The target was a type II toxin-antitoxin system PemK/MazF family toxin.

Target sequence: MASTIYKKWDIVLVDLNPTKGSEISKVRPCLVVSPNSVNTYMNTIVVVPFTSKPKGFPFRISTKHKGIAGELCFDHIKSIDKSRIVKTDGAIEKPLRTTINNLLFEFFNE

Starting minibinder sequence: NDGIGDADADVMLRALYPVLMRRVREIADHSDFSFEELFQNLLAWLLLYLAQQGFSPKKMEKLAKRFRKIYEKEMS

Folding the sequences together gives this model.
Amino acid sequence: MASTIYKKWDIVLVDLNPTKGSEISKVRPCLVVSPNSVNTYMNTIVVVPFTSKPKGFPFRISTKHKGIAGELCFDHIKSIDKSRIVKTDGAIEKPLRTTINNLLFEFFNE
Amino acid sequence: NDGIGDADADVMLRALYPVLMRRVREIADHSDFSFEELFQNLLAWLLLYLAQQGFSPKKMEKLAKRFRKIYEKEMS
């Protein structure tokens, strides 16, 4: 069985159900934002979920994934176990990567 | 100590805890998440930021424990 390596900037489909045995499964596209040193060697990675229901919150970036408009919800950034990843589903476009990194840095600066 | 570790960690804790809590409060007014859920999510973001700045996992774990301890004391 080949081992799967998830990389920063990958878009992954994640089961975000908070508890095992829930009757409603929430599989969502998420952006991997953790560095590859974490992604390669740790059982958990850090992701930012997409949503199609924008609320105009600060710290959200509008984007498209497979032609569908949505937002990256940085207020829902979380660590997940890799076992919650269903599959890899592309990568975020390169022009957005600088914007996303800037948001990550600016969050703790004023 | 590891050269720039403990003294810098104490300075960063004092600087970063108020910033973290200000961000939690700003987002809480616009979010369906509970205050505690936002704290835990944004703490994960802070730790990601520190990893990118070169902080060791050991130092990050120590800081996270201190952040949570302060939070629990203030919110109890």
């Amino acid at each position: 069985m080949a081992s799967t390596i998830y990389k920063k900037w990958d878009i992954v489909l994640v089961d975000l159900n908070p508890t095992k045995g829930s009757e409603i499964s929430k599989v969502r596209p998420c952006l991997v934002v953790s560095p590859n040193s974490v992604n390669t060697y740790m059982n958990t990675i850090v992701v930012v979920p997409f949503t199609s229901k924008p609320k105009g919150f600060p710290f959200r970036i509008s984007t498209k994934h497979k032609g569908i408009a949505g937002e990256l919800c940085f207020d829902h950034i979380k660590s997940i176990d890799k076992s919650r990843i269903v599959k890899t589903d592309g990568a975020i476009e390169k022009p957005l990567r600088t914007t996303i990194n800037n948001l990550l840095f600016e969050f703790f600066n004023e | 100590n590891d050269g720039i570790g403990d003294a810098d960690a104490d300075v960063m804790l004092r600087a970063l805890y108020p910033v973290l809590m200000r961000r939690v409060r700003e987002i809480a007014d616009h979010s369906d998440f509970s205050f505690e859920e936002l704290f835990q999510n944004l703490l994960a973001w802070l730790l990601l930021y520190l990893a990118q700045q070169g902080f060791s996992p050991k130092k990050m774990e120590k800081l996270a424990k201190r952040f949570r301890k302060i939070y629990e004391k203030e919110m109890s």

All structures and binding effects here were computed, and only experiments could confirm them.

## Variant 1

F33N+L42Y+Q52R changed a starting design with no reliable pose from which to read contacts. The result was a large predicted gain, and this variant became the incumbent. Binder Arg52 lay against target Phe105 and Phe108, while Asn33 and Tyr42 made no consistent contact. Arginine's long side chain may suit those aromatic rings, but no change could be credited alone.

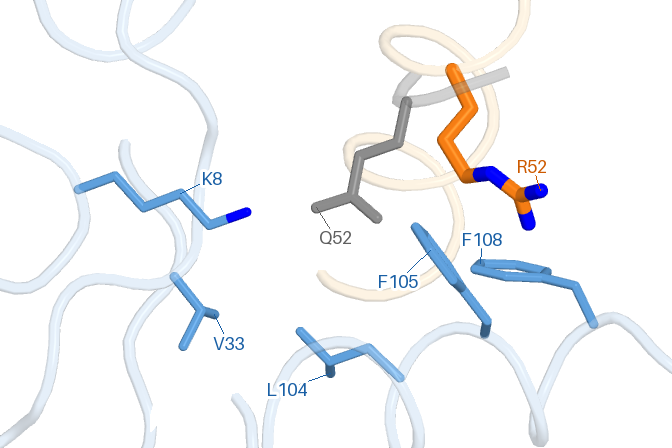
Q52R near target Phe105 and Phe108, with the old side chain gray, the new one orange and target residues blue. Here and below, any dashes link polar atoms that lie close in one sampled model; a bond that most other predictions lack is treated as absent in the text.

## Variant 2

V24F+I27Y+A44I enlarged binder Val24, which touched target Phe107; Ile27, which touched Phe59 and Phe107; and Ala44, which sat against Val46, Ile77, Lys78 and Ser79. The set was predicted to be very damaging. No reliable pose remained, perhaps because these close-fitting sites lacked room for more bulk.

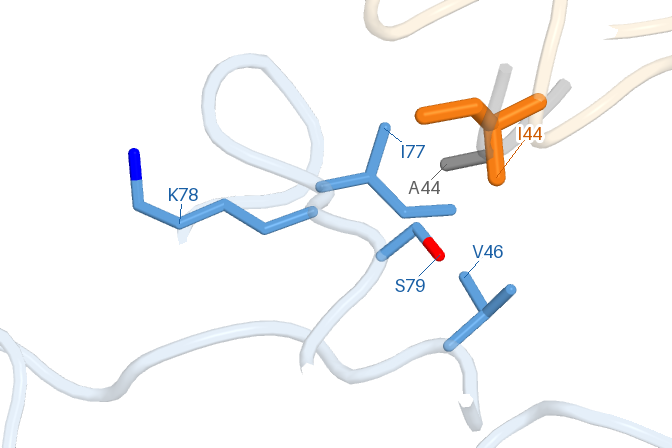
A44I beside target Val46, Ile77, Lys78 and Ser79.

## Variant 3

Q40N+E61R altered binder Gln40, whose backbone hydrogen-bonded to target Ser79, and Glu61, which rested on target Met42. A large predicted loss followed. The binder could not be placed with confidence, leaving it unclear whether the shorter amide or the reversed charge was responsible.

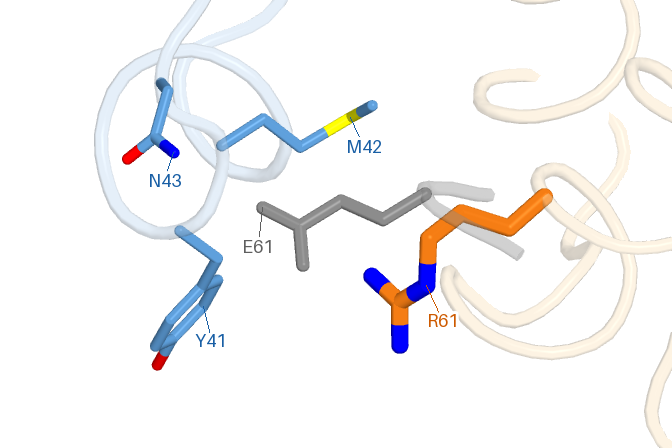
E61R near target Tyr41, Met42 and Asn43.

## Variant 4

Before R23V+L48E, binder Arg23 hydrogen-bonded to the target backbone at Glu106 and Phe107 and touched Phe107 and Glu110, while Leu48 met target Ser34, Val46 and Phe108. The predicted loss was large, and the pose became uncertain. Valine cannot supply arginine's side-chain hydrogen bonds, and glutamate probably put a charge on a mostly hydrophobic surface.

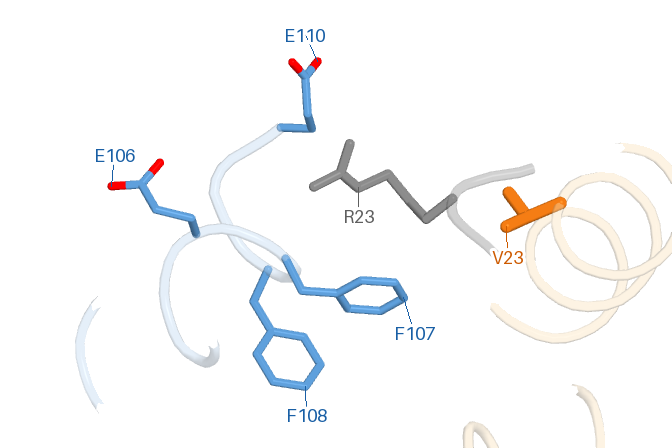
R23V, overlaid on the earlier design's pose, with target Glu106, Phe107, Phe108 and Glu110.

## Variant 5

P57N+M60Y+E61F changed the binder's third helix, where all three original residues touched target Met42; Pro57 also met target Tyr41, and Met60 met Val38. This was predicted to be strongly damaging. The binder adopted a different pose, with none of the new residues in stable contact. The aromatic rings may have been too large for the original fit.

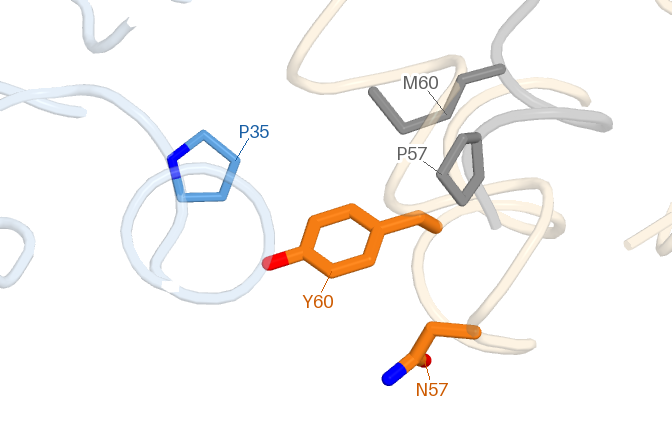
M60Y and P57N with target Pro35, the old binder superimposed on the new pose.

## Variant 6

Y49M+R52N replaced binder Tyr49, which leaned on target Phe108, and Arg52, which covered target Phe105 and Phe108. The pair brought a large predicted loss. No dependable pose emerged, possibly because both changes withdrew packing from Phe108 at once.

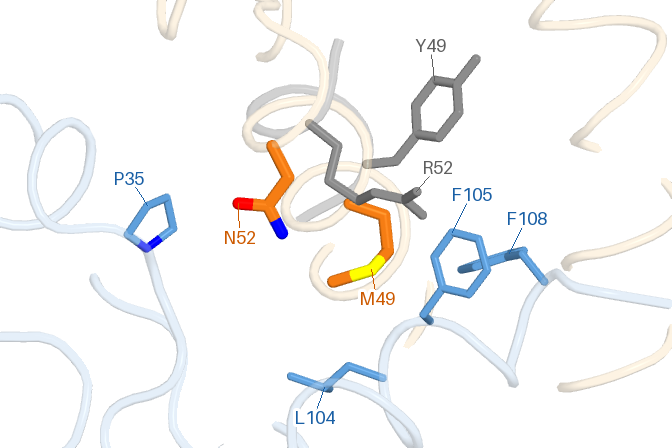
Y49M and R52N near target Phe105 and Phe108.

## Variant 7

V19R+N33F changed two binder residues that lacked lasting target contacts, returning position 33 to its starting identity. It was predicted to be advantageous and became the incumbent. Arg19 formed a salt bridge with target Glu110, and Phe33 settled against target His76. Charge pairing, ring packing or both could explain the gain.

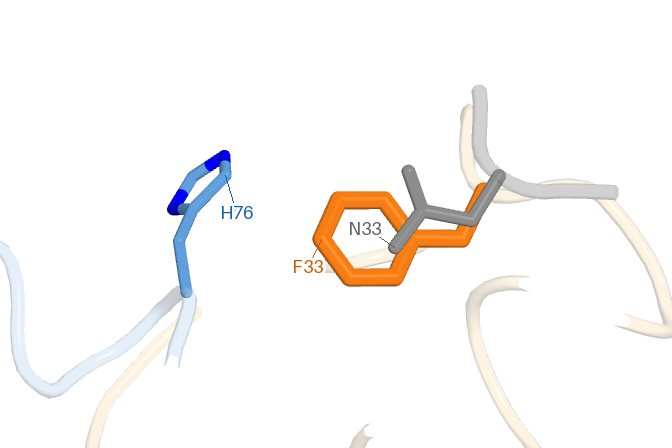
N33F beside target His76.

## Variant 8

F33S+N41K+A44F replaced binder Phe33, next to target His76; Asn41, hydrogen-bonded to the target backbone at Asp75 and Ile77; and Ala44, tucked against target Val46 and Ile77 through Ser79. The changes were predicted to be highly damaging. The pose was unresolved, plausibly because lysine and phenylalanine crowded a spot where the binder's helix ran close to the target's strand.

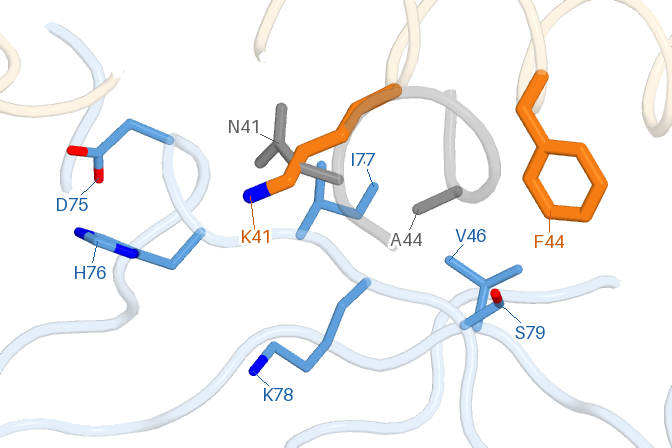
N41K and A44F with target Val46 and Asp75 through Ser79.

## Variant 9

In L20A+F33V+L47P, the outgoing binder residues touched target Phe107, His76 and Val46, respectively. The outcome was a large predicted loss. In a shifted pose, Val33 still reached His76, but Ala20 and Pro47 were disengaged and binder Val24 left Phe107. New salt bridges from binder Asp32 to target Lys55 and Arg60 did not compensate. Proline probably distorted the second helix, and alanine may have been too short to reach Phe107.

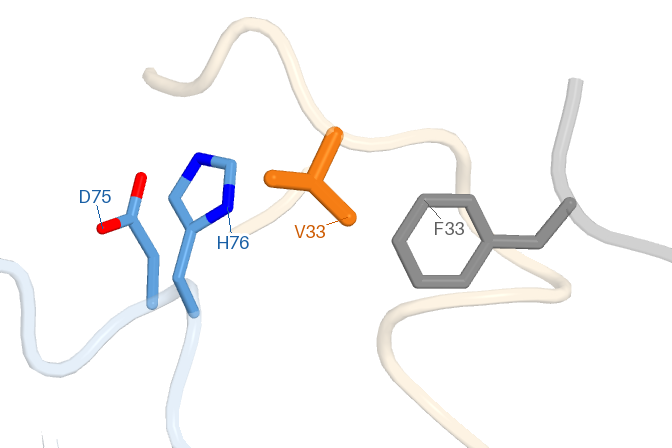
F33V with target Asp75 and His76, the old binder superimposed on the new pose.

## Variant 10

G3D+M60Q changed binder Gly3, which had no regular target partner, and Met60, which lay on target Val38 and Met42. It was predicted to be damaging. Gln60 kept only Met42, and Asp3 found no partner. Binder His30 and Gln40 lost hydrogen bonding, though Arg19 gained a bond to the target's Phe108 backbone. A polar amide may fit the hydrophobic patch less well than methionine.

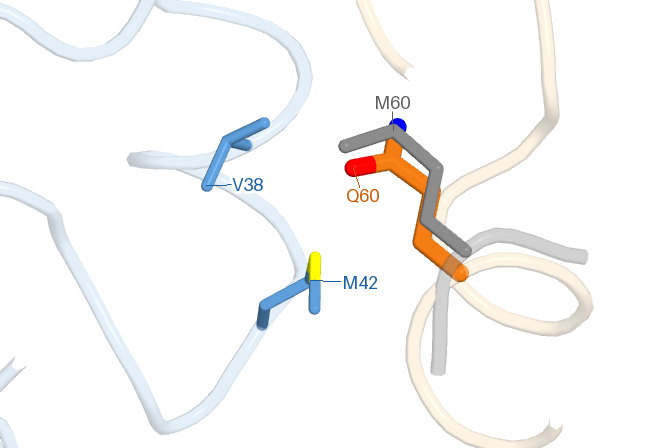
M60Q beside target Val38 and Met42.

## Variant 11

H30N+M60Q again replaced binder Met60 at target Val38 and Met42, this time along with His30, which hydrogen-bonded to the target's Asp75 backbone. Here the predicted loss was large. Asn30 made no stable contact, Gln60 touched only Met42, and binder Val24 left target Phe107. Comparison with variant 10 suggested an added cost from H30N, although the two also differed at position 3.

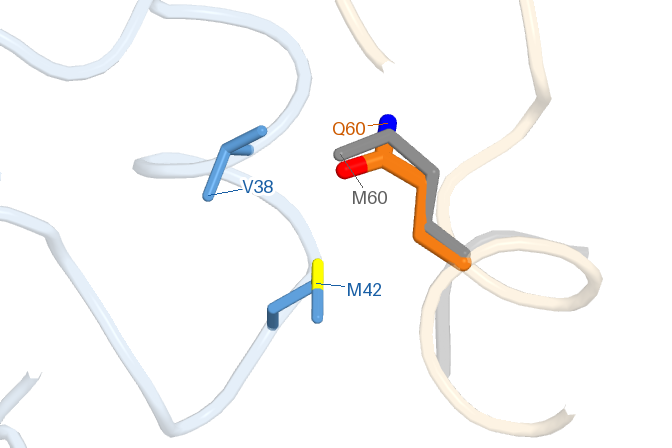
M60Q with target Val38 and Met42.

## Variant 12

L43N+L47I+R52A altered the binder's Leu43, on target Ser79; Leu47, on Val46; and Arg52, on Phe105 and Phe108. The set was predicted to be tolerated, with about no net change, and was not carried forward. Asn43 hydrogen-bonded to Ser79, Ile47 touched target Val38 and Val46, and Ala52 lost contact. Binder His30 and Gln40 gave up their hydrogen bonds, while Arg19 and Ser31 formed new ones. These exchanges may have balanced out, and Arg52 appeared dispensable in this setting.

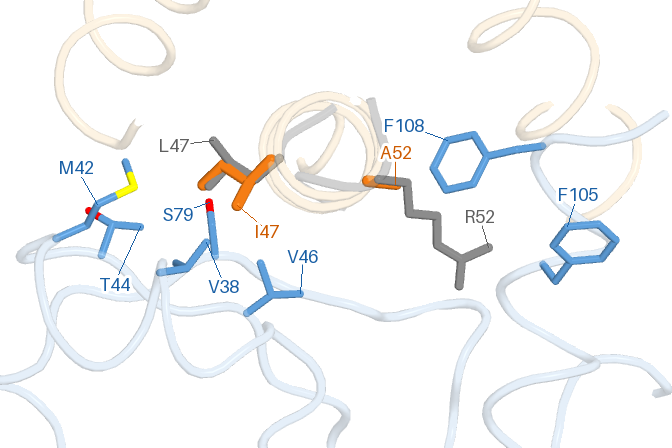
L47I and R52A with target Val38, Val46, Phe105 and Phe108.

## Variant 13

V24L+A28G lengthened binder Val24, against target Phe107, and trimmed Ala28, against target Asp75. A predicted loss resulted. Leu24 retained Phe107, whereas Gly28 only grazed target Phe57 and Asp75. Glycine may have reduced packing and loosened the loop, though leucine's extra bulk could also have mattered.

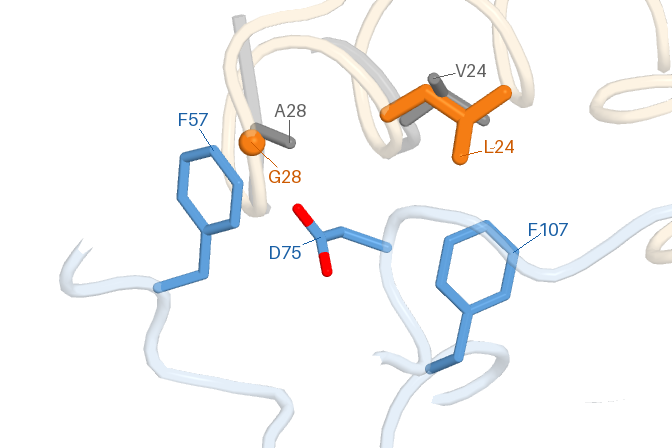
V24L and A28G near target Phe57, Asp75 and Phe107.

## Variant 14

I27Y+Y49A+R52F changed binder residues that touched target phenylalanines: Ile27 at Phe59 and Phe107, Tyr49 at Phe108, and Arg52 at Phe105 and Phe108. It was predicted to be severely damaging, and no trustworthy pose was found. Crowding at position 27 or removal of the Tyr49 ring would be consistent with variants 2 and 6.

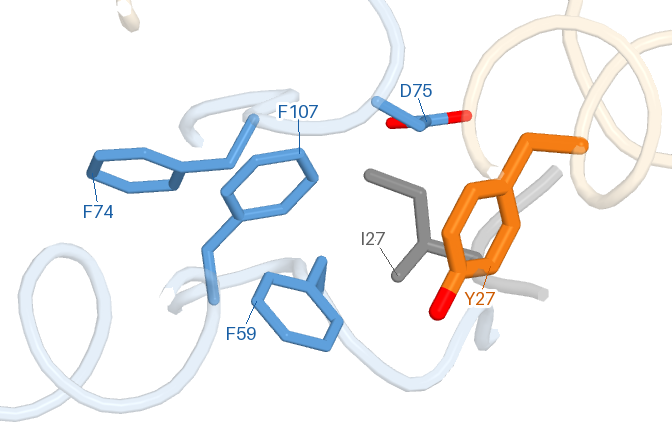
I27Y, overlaid on the earlier design's pose, with target Phe59, Phe74, Asp75 and Phe107.

## Variant 15

Before L47H+L48F+P57Y, both binder leucines touched target Val46, Leu48 also met Val33 and Phe108, and Pro57 rested on target Tyr41 and Met42. The variant gave a large predicted loss. His47 touched Met42 and hydrogen-bonded to target Ser79, Phe48 kept Val46 and Phe108, and Tyr57 added target Ser37 and Val38. However, binder Leu20, Arg23 and Val24 all stopped packing against target Phe107, suggesting that the larger rings levered the first helix away.

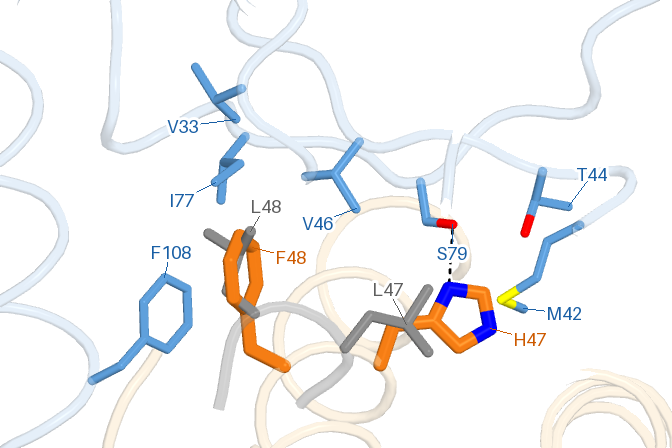
L48F and L47H with target Val33, Met42, Val46, Ser79 and Phe108.

## Variant 16

A28T+N41E+A44S replaced binder Ala28, on target Asp75; Asn41, bonded to the Asp75 and Ile77 backbone; and Ala44, on Val46 and Ile77 through Ser79. The combination was predicted to be very damaging. Thr28 hydrogen-bonded to Asp75 and Ser44 to Ser79, but Glu41 hardly reached the target, and binder His30 and Gln40 lost their hydrogen bonds. Unlike asparagine, charged glutamate has no side-chain donor for backbone carbonyls, which probably contributed.

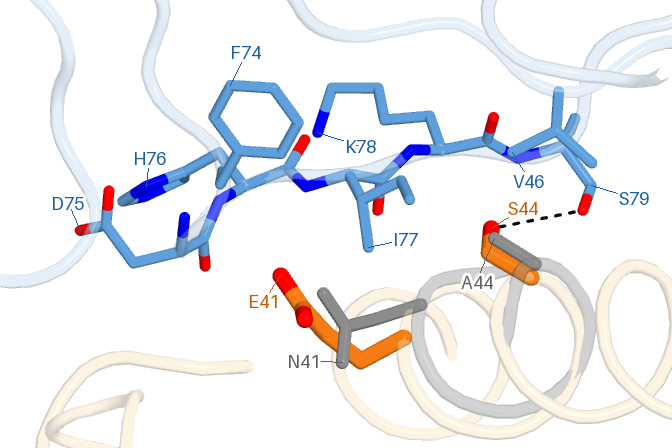
A44S and N41E with target Val46 and Phe74 through Ser79.

## Variant 17

P57I+M60L exchanged binder Pro57, at target Tyr41 and Met42, and Met60, at target Val38 and Met42, for branched hydrophobic residues. The predicted loss was large, with no well-defined pose to explain it. Shape may have mattered here, or proline's ability to start a helix.

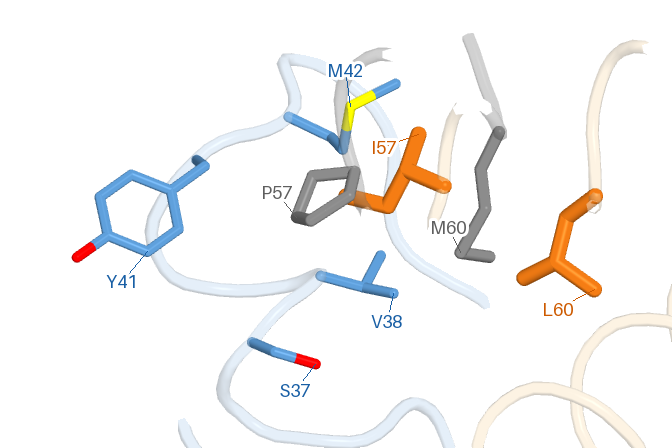
P57I and M60L near target Ser37, Val38, Tyr41 and Met42.

## The best design

Variant 7 was predicted to be best overall, a large gain over the start. It carried V19R+L42Y+Q52R, with Phe33 restored.

Final sequence: NDGIGDADADVMLRALYPRLMRRVREIADHSDFSFEELFQNYLAWLLLYLARQGFSPKKMEKLAKRFRKIYEKEMS

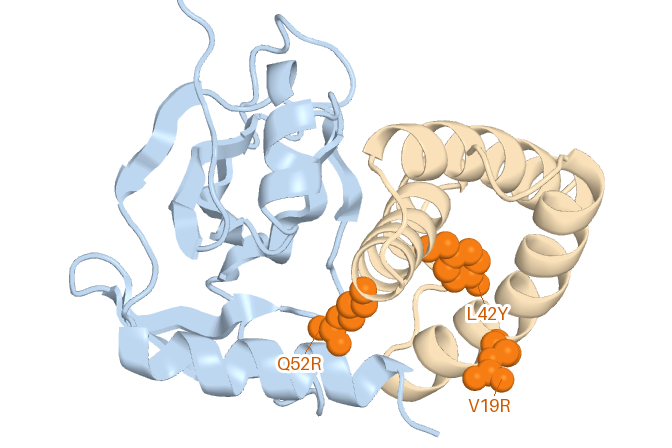
The final complex, with the target pale blue, the binder pale orange and side chains that differ from the start as orange spheres.

## What the predictions favored

Changes always came in groups, so preferences at single positions are inferences.

The predictions favored hydrophobic side chains of matching size over the target's phenylalanines. Binder Leu20, Val24 and Ile27 covered target Phe107, while binder Trp45, Leu48 and Tyr49 covered Phe108. Nearby, binder Arg23 hydrogen-bonded to the target backbone, and Arg19 paired with target Glu110.

Along target Asp75 through Ser79, the favored binder had a small alanine at 44, asparagine's hydrogen-bonding amide at 41, and Ala28, His30 and Phe33 in the loop. Around target Val38, Tyr41 and Met42, it had proline at 57 and flexible methionine at 60. Binder positions 43, 47 and 52 tolerated one joint change.

The predictions argued against added bulk at binder positions 24, 27 and 44, acidic residues at 41 and 48, proline within the second helix, and new contacts gained at the expense of packing against target Phe107.